# Design review: a nanobody against the ferric uptake regulation protein

The starting design was a 114-residue nanobody (VHH) directed at a bacterial ferric uptake regulation protein, a metal-responsive regulator of iron uptake genes. All structures and binding effects described here were predicted by computation, and none was measured in a laboratory.

Target sequence: MQRNTRQRAAICAALDAAGRPLSPAEVLAVAREQVPGLGQATVYRALKSLAEEQAIDTVALPGEAPRYEARRPQHHHHFKCTRCLRVFDVSGCPGGLAALTPPGFALEGHELVLYGRCDACTAAAA

Starting nanobody: QVQLVESGGGLVQVGGSLRLSCVVSGSITILPDIGWYRQAPGKRREMVADIAIFGTPMYAGSVKGRFTISRDNAKKTSYLQMNNVKPEDTGVYYCRLYKGGLYWGQGTQVTVSS

Predicted structure:
């Protein structure tokens, strides 16, 4: 009971601290600093449960296993670095998305994933 | 919300050592992704070292084997240990942190003298 609560708290703290989507393996690595011996299967189950409860957000990238991030109230999107493979948050939306739809269509939503190199990888490639 | 203050810069002789510190203040208990960058006059800012919230550090080729990035979560501080410095290492060194966005310090000057 208390052990399960500590494990969930450590997982949430890892996502809050990162300020970006993490894979289950990254969550495990960070959360183990607070809960030594935390198992991989436990993290996978806890992440799935927390996401089902809407306590955290699931980040779906095409063709990839899900990542997770701390729940945010603001609409945002994601940027994947193709070099270091980290995923970052992107604030805001581009204007003019409705203009991309066929005439007479009403745009009700969108999902945006950007791909490229993050600032660290761009600076390293100089 | 989050602030970064670099220190430890100064004059160092070629082949010498220097340790830079970046103290992070604000609502942080575990340091997120953090890195060190540098800029020489007339050049663009380049990455020196980067370390994710948990993981193996990444280094620019020009400093690999000579510089070491580390962090101390208890002190909310990142360190850049600069060993065997070269004249090319001269520049302003900036701490950079990513947490939902980018945060930069004001920088600390490192000058390598021969």
């Amino acid at each position: 009971m208390q052990r399960n609560t500590r494990q969930r708290a450590a997982i949430c703290a890892a996502l809050d601290a990162a300020g970006r989507p993490l894979s289950p393996a990254e969550v495990l690595a960070v959360a183990r600093e607070q809960v030594p011996g935390l198992g991989q299967a436990t993290v996978y189950r806890a992440l799935k449960s927390l996401a089902e409860e809407q306590a955290i957000d699931t980040v779906a990238l095409p063709g990839e296993a899900p990542r997770y991030e701390a729940r945010r109230p603001q609409h945002h999107h994601h940027f994947k670095c193709t070099r270091c493979l980290r995923v970052f948050d992107v604030s805001g939306c581009p204007g003019g998305l409705a203009a991309l739809t066929p005439p007479g269509f009403a745009l009700e939503g969108h999902e945006l994933v950007l791909y490229g190199r993050c600032d660290a990888c761009t600076a390293a490639a100089a | 919300q989050v602030q970064l203050v670099e220190s430890g810069g100064g004059l160092v002789q070629v082949g010498g050592s220097l340790r830079l510190s970046c103290v992070v203040s604000g609502s942080i208990t575990i340091l997120p992704d953090i890195g060190w960058y540098r800029q020489a006059p007339g050049k663009r800012r380049e990455m020196v070292a980067d370390i994710a919230i948990f993981g193996t550090p990444m280094y620019a080729g020009s400093v690999k084997g000579r510089f070491t990035i580390s962090r101390d979560n208890a002190k909310k501080t990142s360190y850049l240990q600069m060993n065997n410095v070269k004249p090319e290492d001269t520049g302003v060194y900036y701490c950079r942190l990513y947490k939902g966005g980018l945060y930069w310090g004001q920088g600390t000057q490192v000058t390598v003298s021969s």

Residues are numbered sequentially along each chain, without an antibody numbering scheme.

The nanobody sat across a surface that combined alanine-rich helices with exposed charges. On one side, binder I30 in CDR1 and I53 and F54 in CDR2 covered a helical patch formed by target A17, A18, A29 and V30. On the other, binder Y37, M47 and M58 met the target's C-terminal helix, around A120 to A124.

Between these patches, binder D33 formed salt bridges with target R20, in a loop, and R86, in a strand. Binder D50 also paired with that R86. In CDR3, binder R96 paired with target D119 while lying close to the like charge of target R86, and binder Y98 rested against target R20 and F88.

Each candidate was made from the best design so far and compared with it. A mutation was carried forward only where stated.

## Candidate 1: P32→N

Once P32→N was made in CDR1, the predicted interaction with the target weakened. The proline had only grazed target A17 and A18, whereas the asparagine hydrogen-bonded to their backbone. However, binder I53 lost its contact with target A17. The new polar bonds may not have compensated for disturbed packing nearby, or for the loss of a ring that restrains the loop.

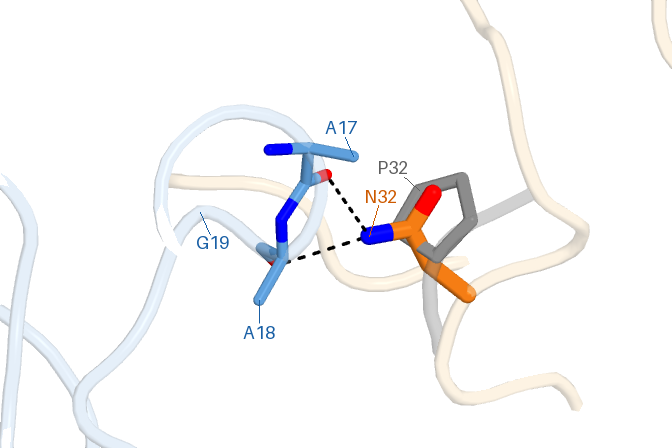
P32→N beside target A17, A18 and G19, with the old side chain in gray, the new one in orange and target residues in blue. The close-ups each come from a single predicted structure, whose polar contacts are dashed; only those that persist from model to model count as bonds in the text.

## Candidate 2: D33→N

Versus the best design so far, the D33→N variant was predicted to be a far weaker binder. The CDR1 aspartate had paired with target R20 and R86, and with asparagine there the nanobody could not be placed reliably on the target. Asparagine is nearly the same size but neutral, so the missing charge was the likely cause.

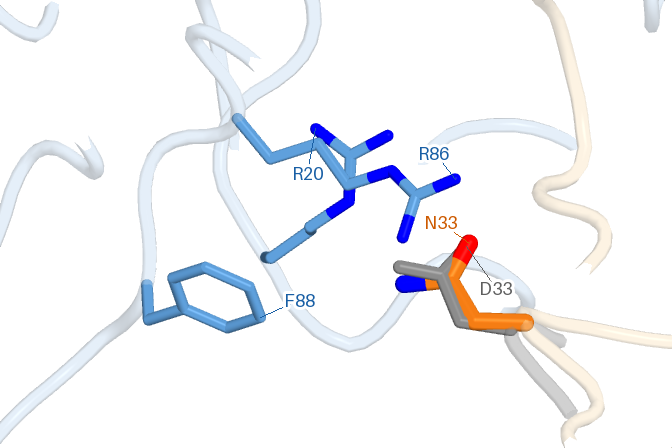
D33→N with target R20, R86 and F88.

## Candidate 3: D33→G

With D33→G, the best design so far was expected to remain the better binder by a wide margin. Glycine left nothing to pair with target R20 and R86, and again no dependable binding arrangement emerged. Added backbone flexibility may have contributed, but the loss of the carboxylate was common to both replacements.

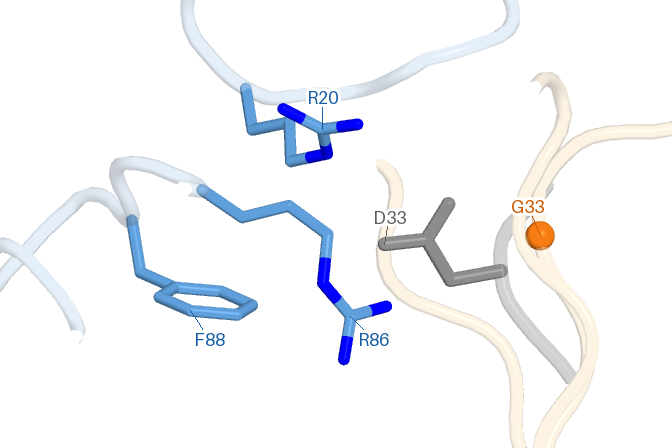
D33→G with target R20, R86 and F88.

## Candidate 4: I53→Y

The binder carrying I53→Y showed a large decrease in computed affinity. This CDR2 isoleucine had nestled against target A17, A18 and V30, a nonpolar surface suited to a compact aliphatic group. The tyrosine variant gave no trustworthy pose, so its contacts could not be read. A long ring with a polar tip plausibly did not fit the space.

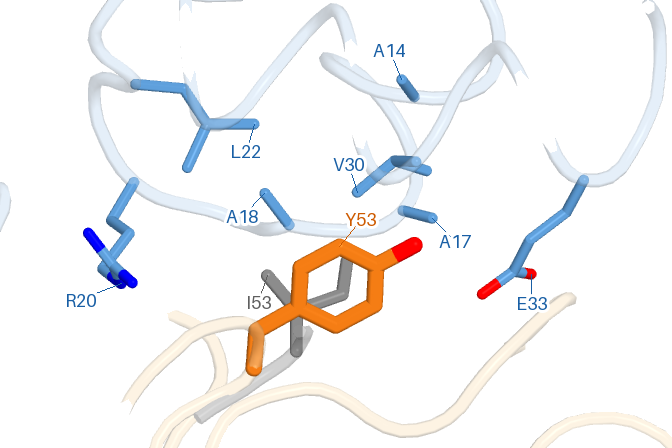
I53→Y among target A14, A17, A18, R20, L22, V30 and E33.

## Candidate 5: P32→Q

Once P32→Q was introduced, modelled binding was undermined. Glutamine reached farther than proline, hydrogen-bonding to the backbone of target A14 and lying against target A17, A18 and V30. Binder I30 gained contact with target A13, and binder N73 bonded to target E33.

Meanwhile, binder I53 left target A17 and A18 for E26, and binder F54 lost target A29. The extra contacts seemed to come at the cost of the original CDR2 fit.

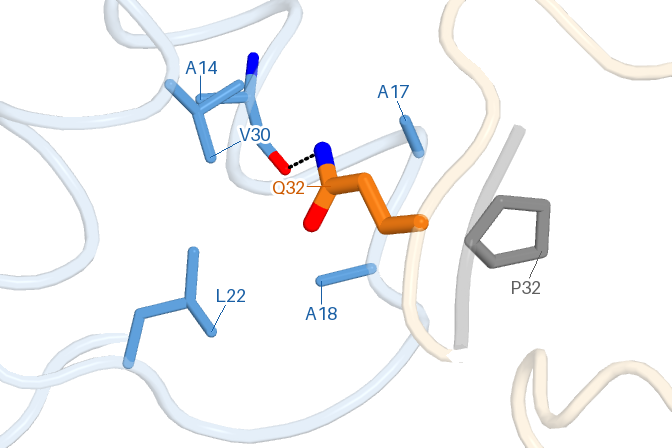
P32→Q with target A14, A17, A18, L22 and V30.

## Candidate 6: L102→S

Versus the best design so far, the L102→S variant was predicted to bind about equally well. The CDR3 leucine had leaned on target D119, while serine made no lasting contact. Binder Y98 lost its contacts with target R20 and the D89 backbone, and binder G100 lost its backbone bond to target G19. In exchange, binder K99 touched target G19 and binder N73 bonded to target E33. A leucine beside a charged group probably contributed little, and the mutation was not kept.

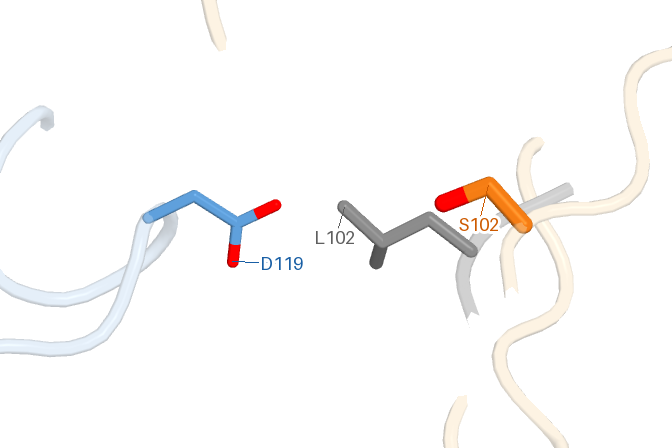
L102→S beside target D119.

## Candidate 7: P32→A

With P32→A, the best design so far was expected to stay the better binder. Alanine only brushed target A18. Binder I53 again left target A17 and A18, this time for L22 and E26, and binder F54 also met target E26. Because even a small side chain had this effect, crowding alone was an unlikely explanation. Proline more probably held CDR1 in a shape that let the neighbouring CDR2 sit properly.

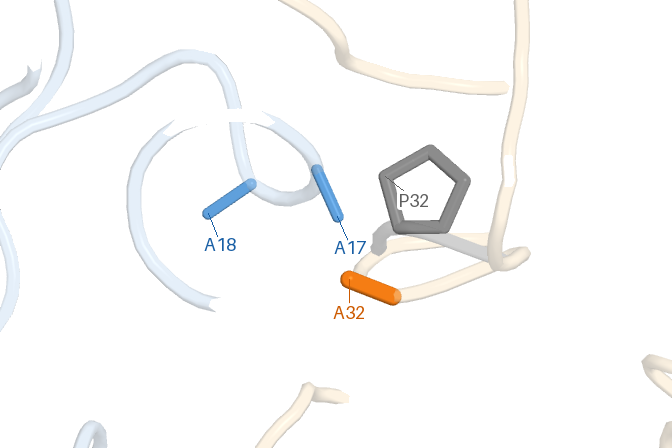
P32→A beside target A17 and A18.

## Candidate 8: Y98→R

The binder carrying Y98→R in CDR3 showed increased computed affinity and became the best design so far. Tyrosine had rested on target R20 and F88 and hydrogen-bonded to the backbone of target D89. Arginine kept the F88 contact and formed a salt bridge with target D119, already the partner of binder R96. That charge pairing was the likeliest source of the gain.

The surrounding contacts shifted too. Binder I30 reached target A13, binder M47 reached target D119, and binder F54 moved from target A29 to E26. Binder K99 and G100 gave up their contacts with target A17 and G19, respectively. Later candidates all carried R98.

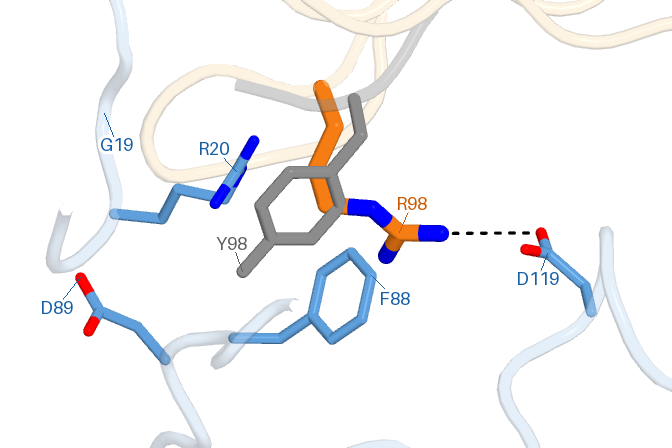
Y98→R with target G19, R20, F88, D89 and D119.

## Candidate 9: D33→Q

Once D33→Q was made, the predicted interaction weakened severely, and the complex had no reliable pose. Glutamine can form hydrogen bonds, but it is longer than aspartate and cannot replace its salt bridges to target R20 and R86. Polarity alone appeared insufficient here.

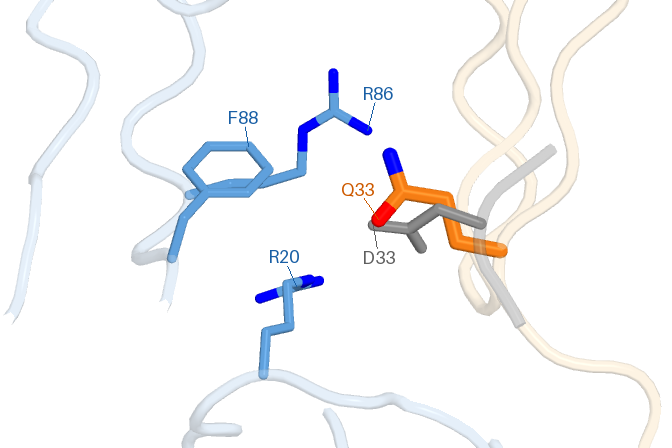
D33→Q with target R20, R86 and F88.

## Candidate 10: D50→F

Versus the best design so far, the D50→F variant was predicted to be the weaker binder. The CDR2 aspartate had paired with target R86 and touched target A120. Phenylalanine lay against both but offered no charge. Binder K99 gained a salt bridge to target D16 and binder F54 regained target A29, while binder A60 lost target A123. An aromatic ring can sit favorably against arginine, but here it was apparently a poorer partner than a carboxylate.

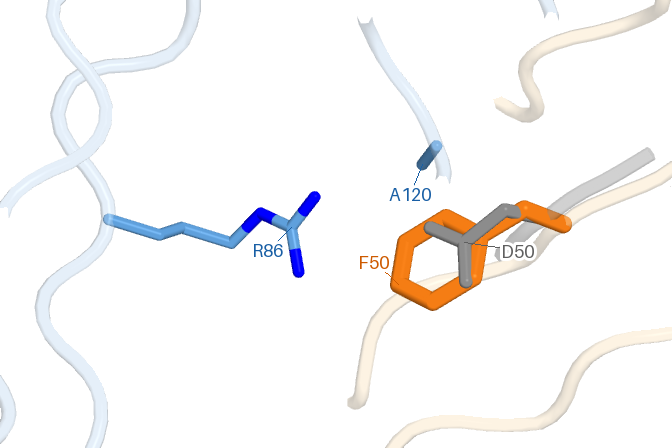
D50→F beside target R86 and A120.

## Candidate 11: F54→W

With F54→W, the best design so far was expected to be roughly matched as a binder. Phenylalanine had touched target E26, and tryptophan instead lay against target A29, with no other notable change. A larger ring at this CDR2 position seemed simply to trade one surface contact for another, and it was not kept.

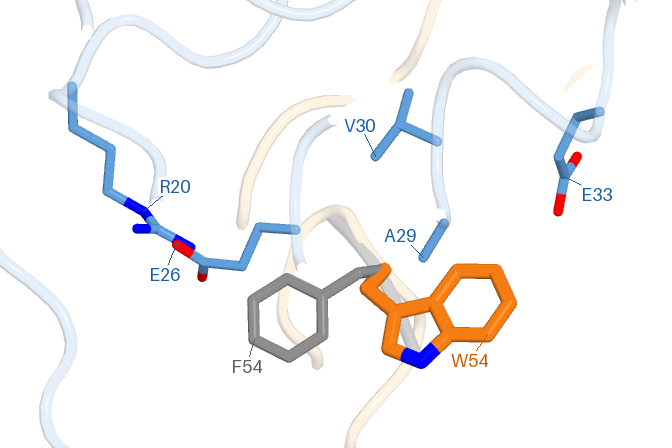
F54→W with target R20, E26, A29, V30 and E33.

## Candidate 12: D33→N

The binder carrying D33→N, now on the R98 background, showed a steep decrease in computed affinity. As before, replacing the aspartate that paired with target R20 and R86 left the pose uncertain. The added salt bridge from CDR3 evidently could not make up for that loss.

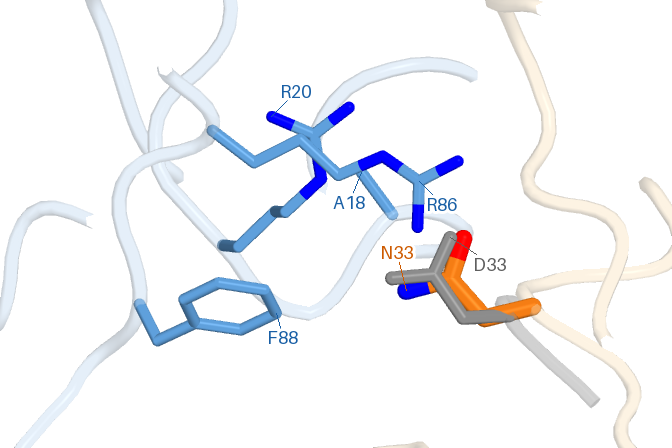
D33→N with target A18, R20, R86 and F88.

## Candidate 13: D33→E

Once D33→E was made, modelled binding was greatly undermined. Glutamate kept the salt bridges to target R20 and R86 and also lay along R20. Binder I30 gained target Q34 and binder F54 gained target A29, but binder I53 lost target A17.

These contacts did not fully explain so large a drop. The extra methylene may have forced the nanobody to sit differently to preserve the charge pairs. Together with the neutral replacements, this suggested that position 33 needed both a negative charge and a short reach.

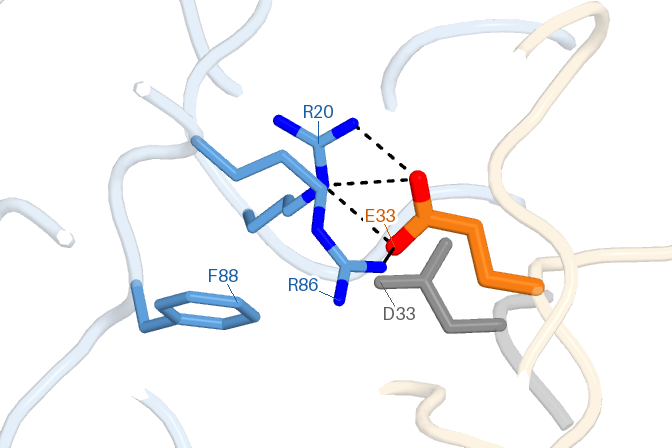
D33→E with target R20, R86 and F88.

## Candidate 14: F54→D

Versus the best design so far, the F54→D variant was predicted to be the stronger binder, and it took over that role. Phenylalanine had rested against target E26, and aspartate now placed a like charge near it, which would ordinarily be unfavorable. Elsewhere, binder M58 gained contact with target A124.

The contacts did not explain the improvement well. Since tryptophan had made little difference, a ring here may have contributed little, and removing it may have let CDR2 settle. Later candidates carried both D54 and R98.

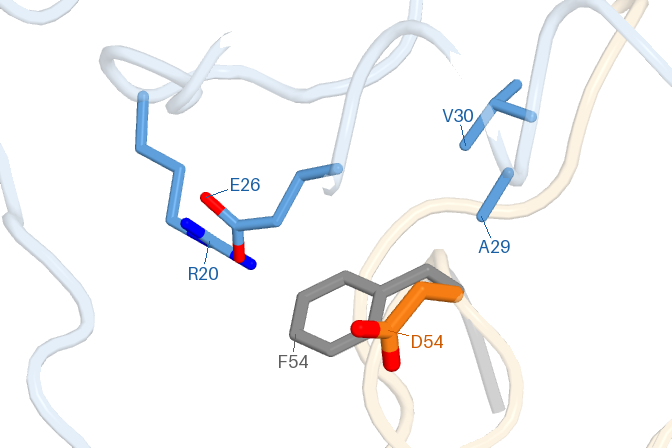
F54→D with target R20, E26, A29 and V30.

## Candidate 15: M58→I

With M58→I, the best design so far was expected to be about equalled. This CDR2 methionine had spread across target A120, C121 and A124. The shorter, branched isoleucine touched target C84 and A120, and binder G61 gained a backbone hydrogen bond with target A123. Either nonpolar side chain seemed adequate for this patch, and methionine was retained.

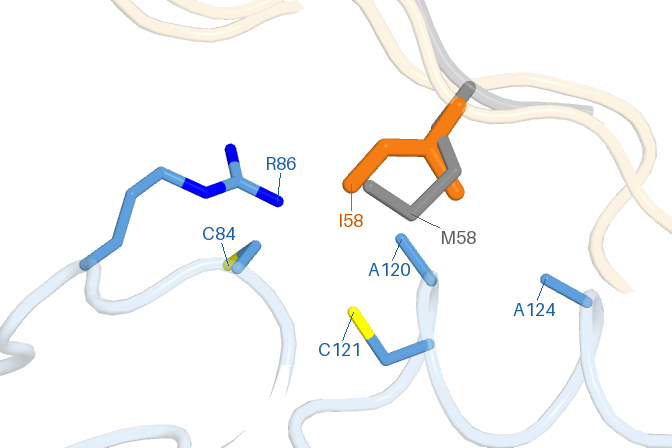
M58→I with target C84, R86, A120, C121 and A124.

## Candidate 16: D50→W

The binder carrying D50→W showed a large decrease in computed affinity. Like phenylalanine, tryptophan lay against target R86 and A120 without the aspartate's salt bridge. This time the damage spread: binder D33 lost its pairing with target R86, and binder R96 lost its pairing with target D119. Contacts gained by binder R98 with target F88 and by binder K99 with target A17 did not compensate. The larger ring probably disrupted the whole charged cluster.

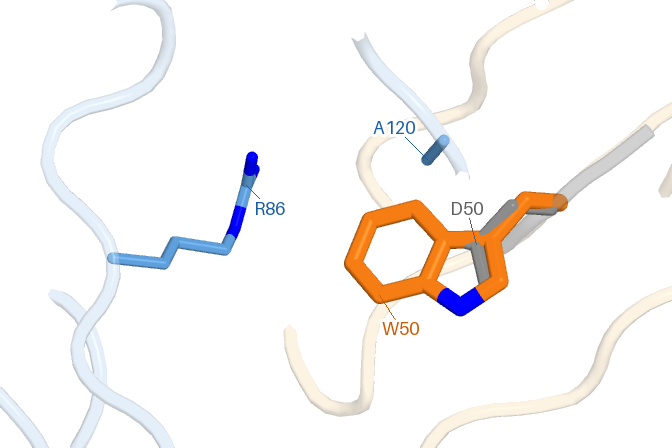
D50→W beside target R86 and A120.

## Candidate 17: P32→Y

Once P32→Y was made, the predicted interaction weakened sharply. Tyrosine pressed against target A17 and A18, which proline had only skimmed, and binder R98 gained contact with target F88. However, binder I30 lost target A13, binder M47 lost target D119, and binder I53 lost target A17. That last loss accompanied every replacement of P32, consistent with proline supporting the local fit. Tyrosine's bulk probably added to the disturbance.

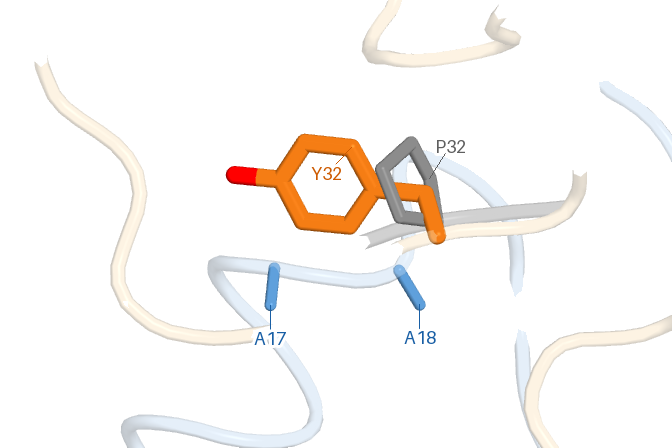
P32→Y beside target A17 and A18.

## The final design: Y98→R + F54→D

The best design overall carried Y98→R + F54→D. It was predicted to bind far better than the starting nanobody, and its interface was modelled with confidence.

Final nanobody: QVQLVESGGGLVQVGGSLRLSCVVSGSITILPDIGWYRQAPGKRREMVADIAIDGTPMYAGSVKGRFTISRDNAKKTSYLQMNNVKPEDTGVYYCRLRKGGLYWGQGTQVTVSS

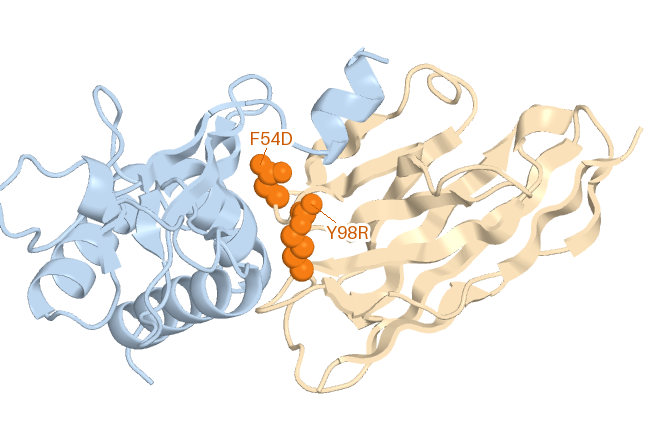
The whole final complex, with the target in pale blue, the binder in pale orange and the side chains that differ from the start as orange spheres.

## What this target wants from a binder

The predictions favored a closely matched charged centre. Binder D33 was best left as aspartate, facing target R20 and R86, and binder D50 supplied further negative charge at target R86. Target D119 was well served by arginines at binder positions 96 and 98, with a hydrogen bond from binder Y37.

Around that centre, the models favored compact nonpolar side chains against the helices. Binder I30 covered target A13, A17 and V30, and binder I53 covered target A17, A18 and V30. Proline was preferred at binder position 32 despite its slight contact. At the target's C-terminal helix, binder M47, M58 and A60 provided the packing, with isoleucine tolerated at 58. Binder position 102 accepted serine, and position 54 did better with aspartate than with an aromatic ring, for reasons that remained unclear.

The predictions argued against neutralizing or lengthening binder D33, replacing binder P32, and placing aromatic rings at binder positions 50 or 53. New contacts that came with disruption of the central salt bridges, or with I53 leaving target A17, consistently went with weaker predicted binding.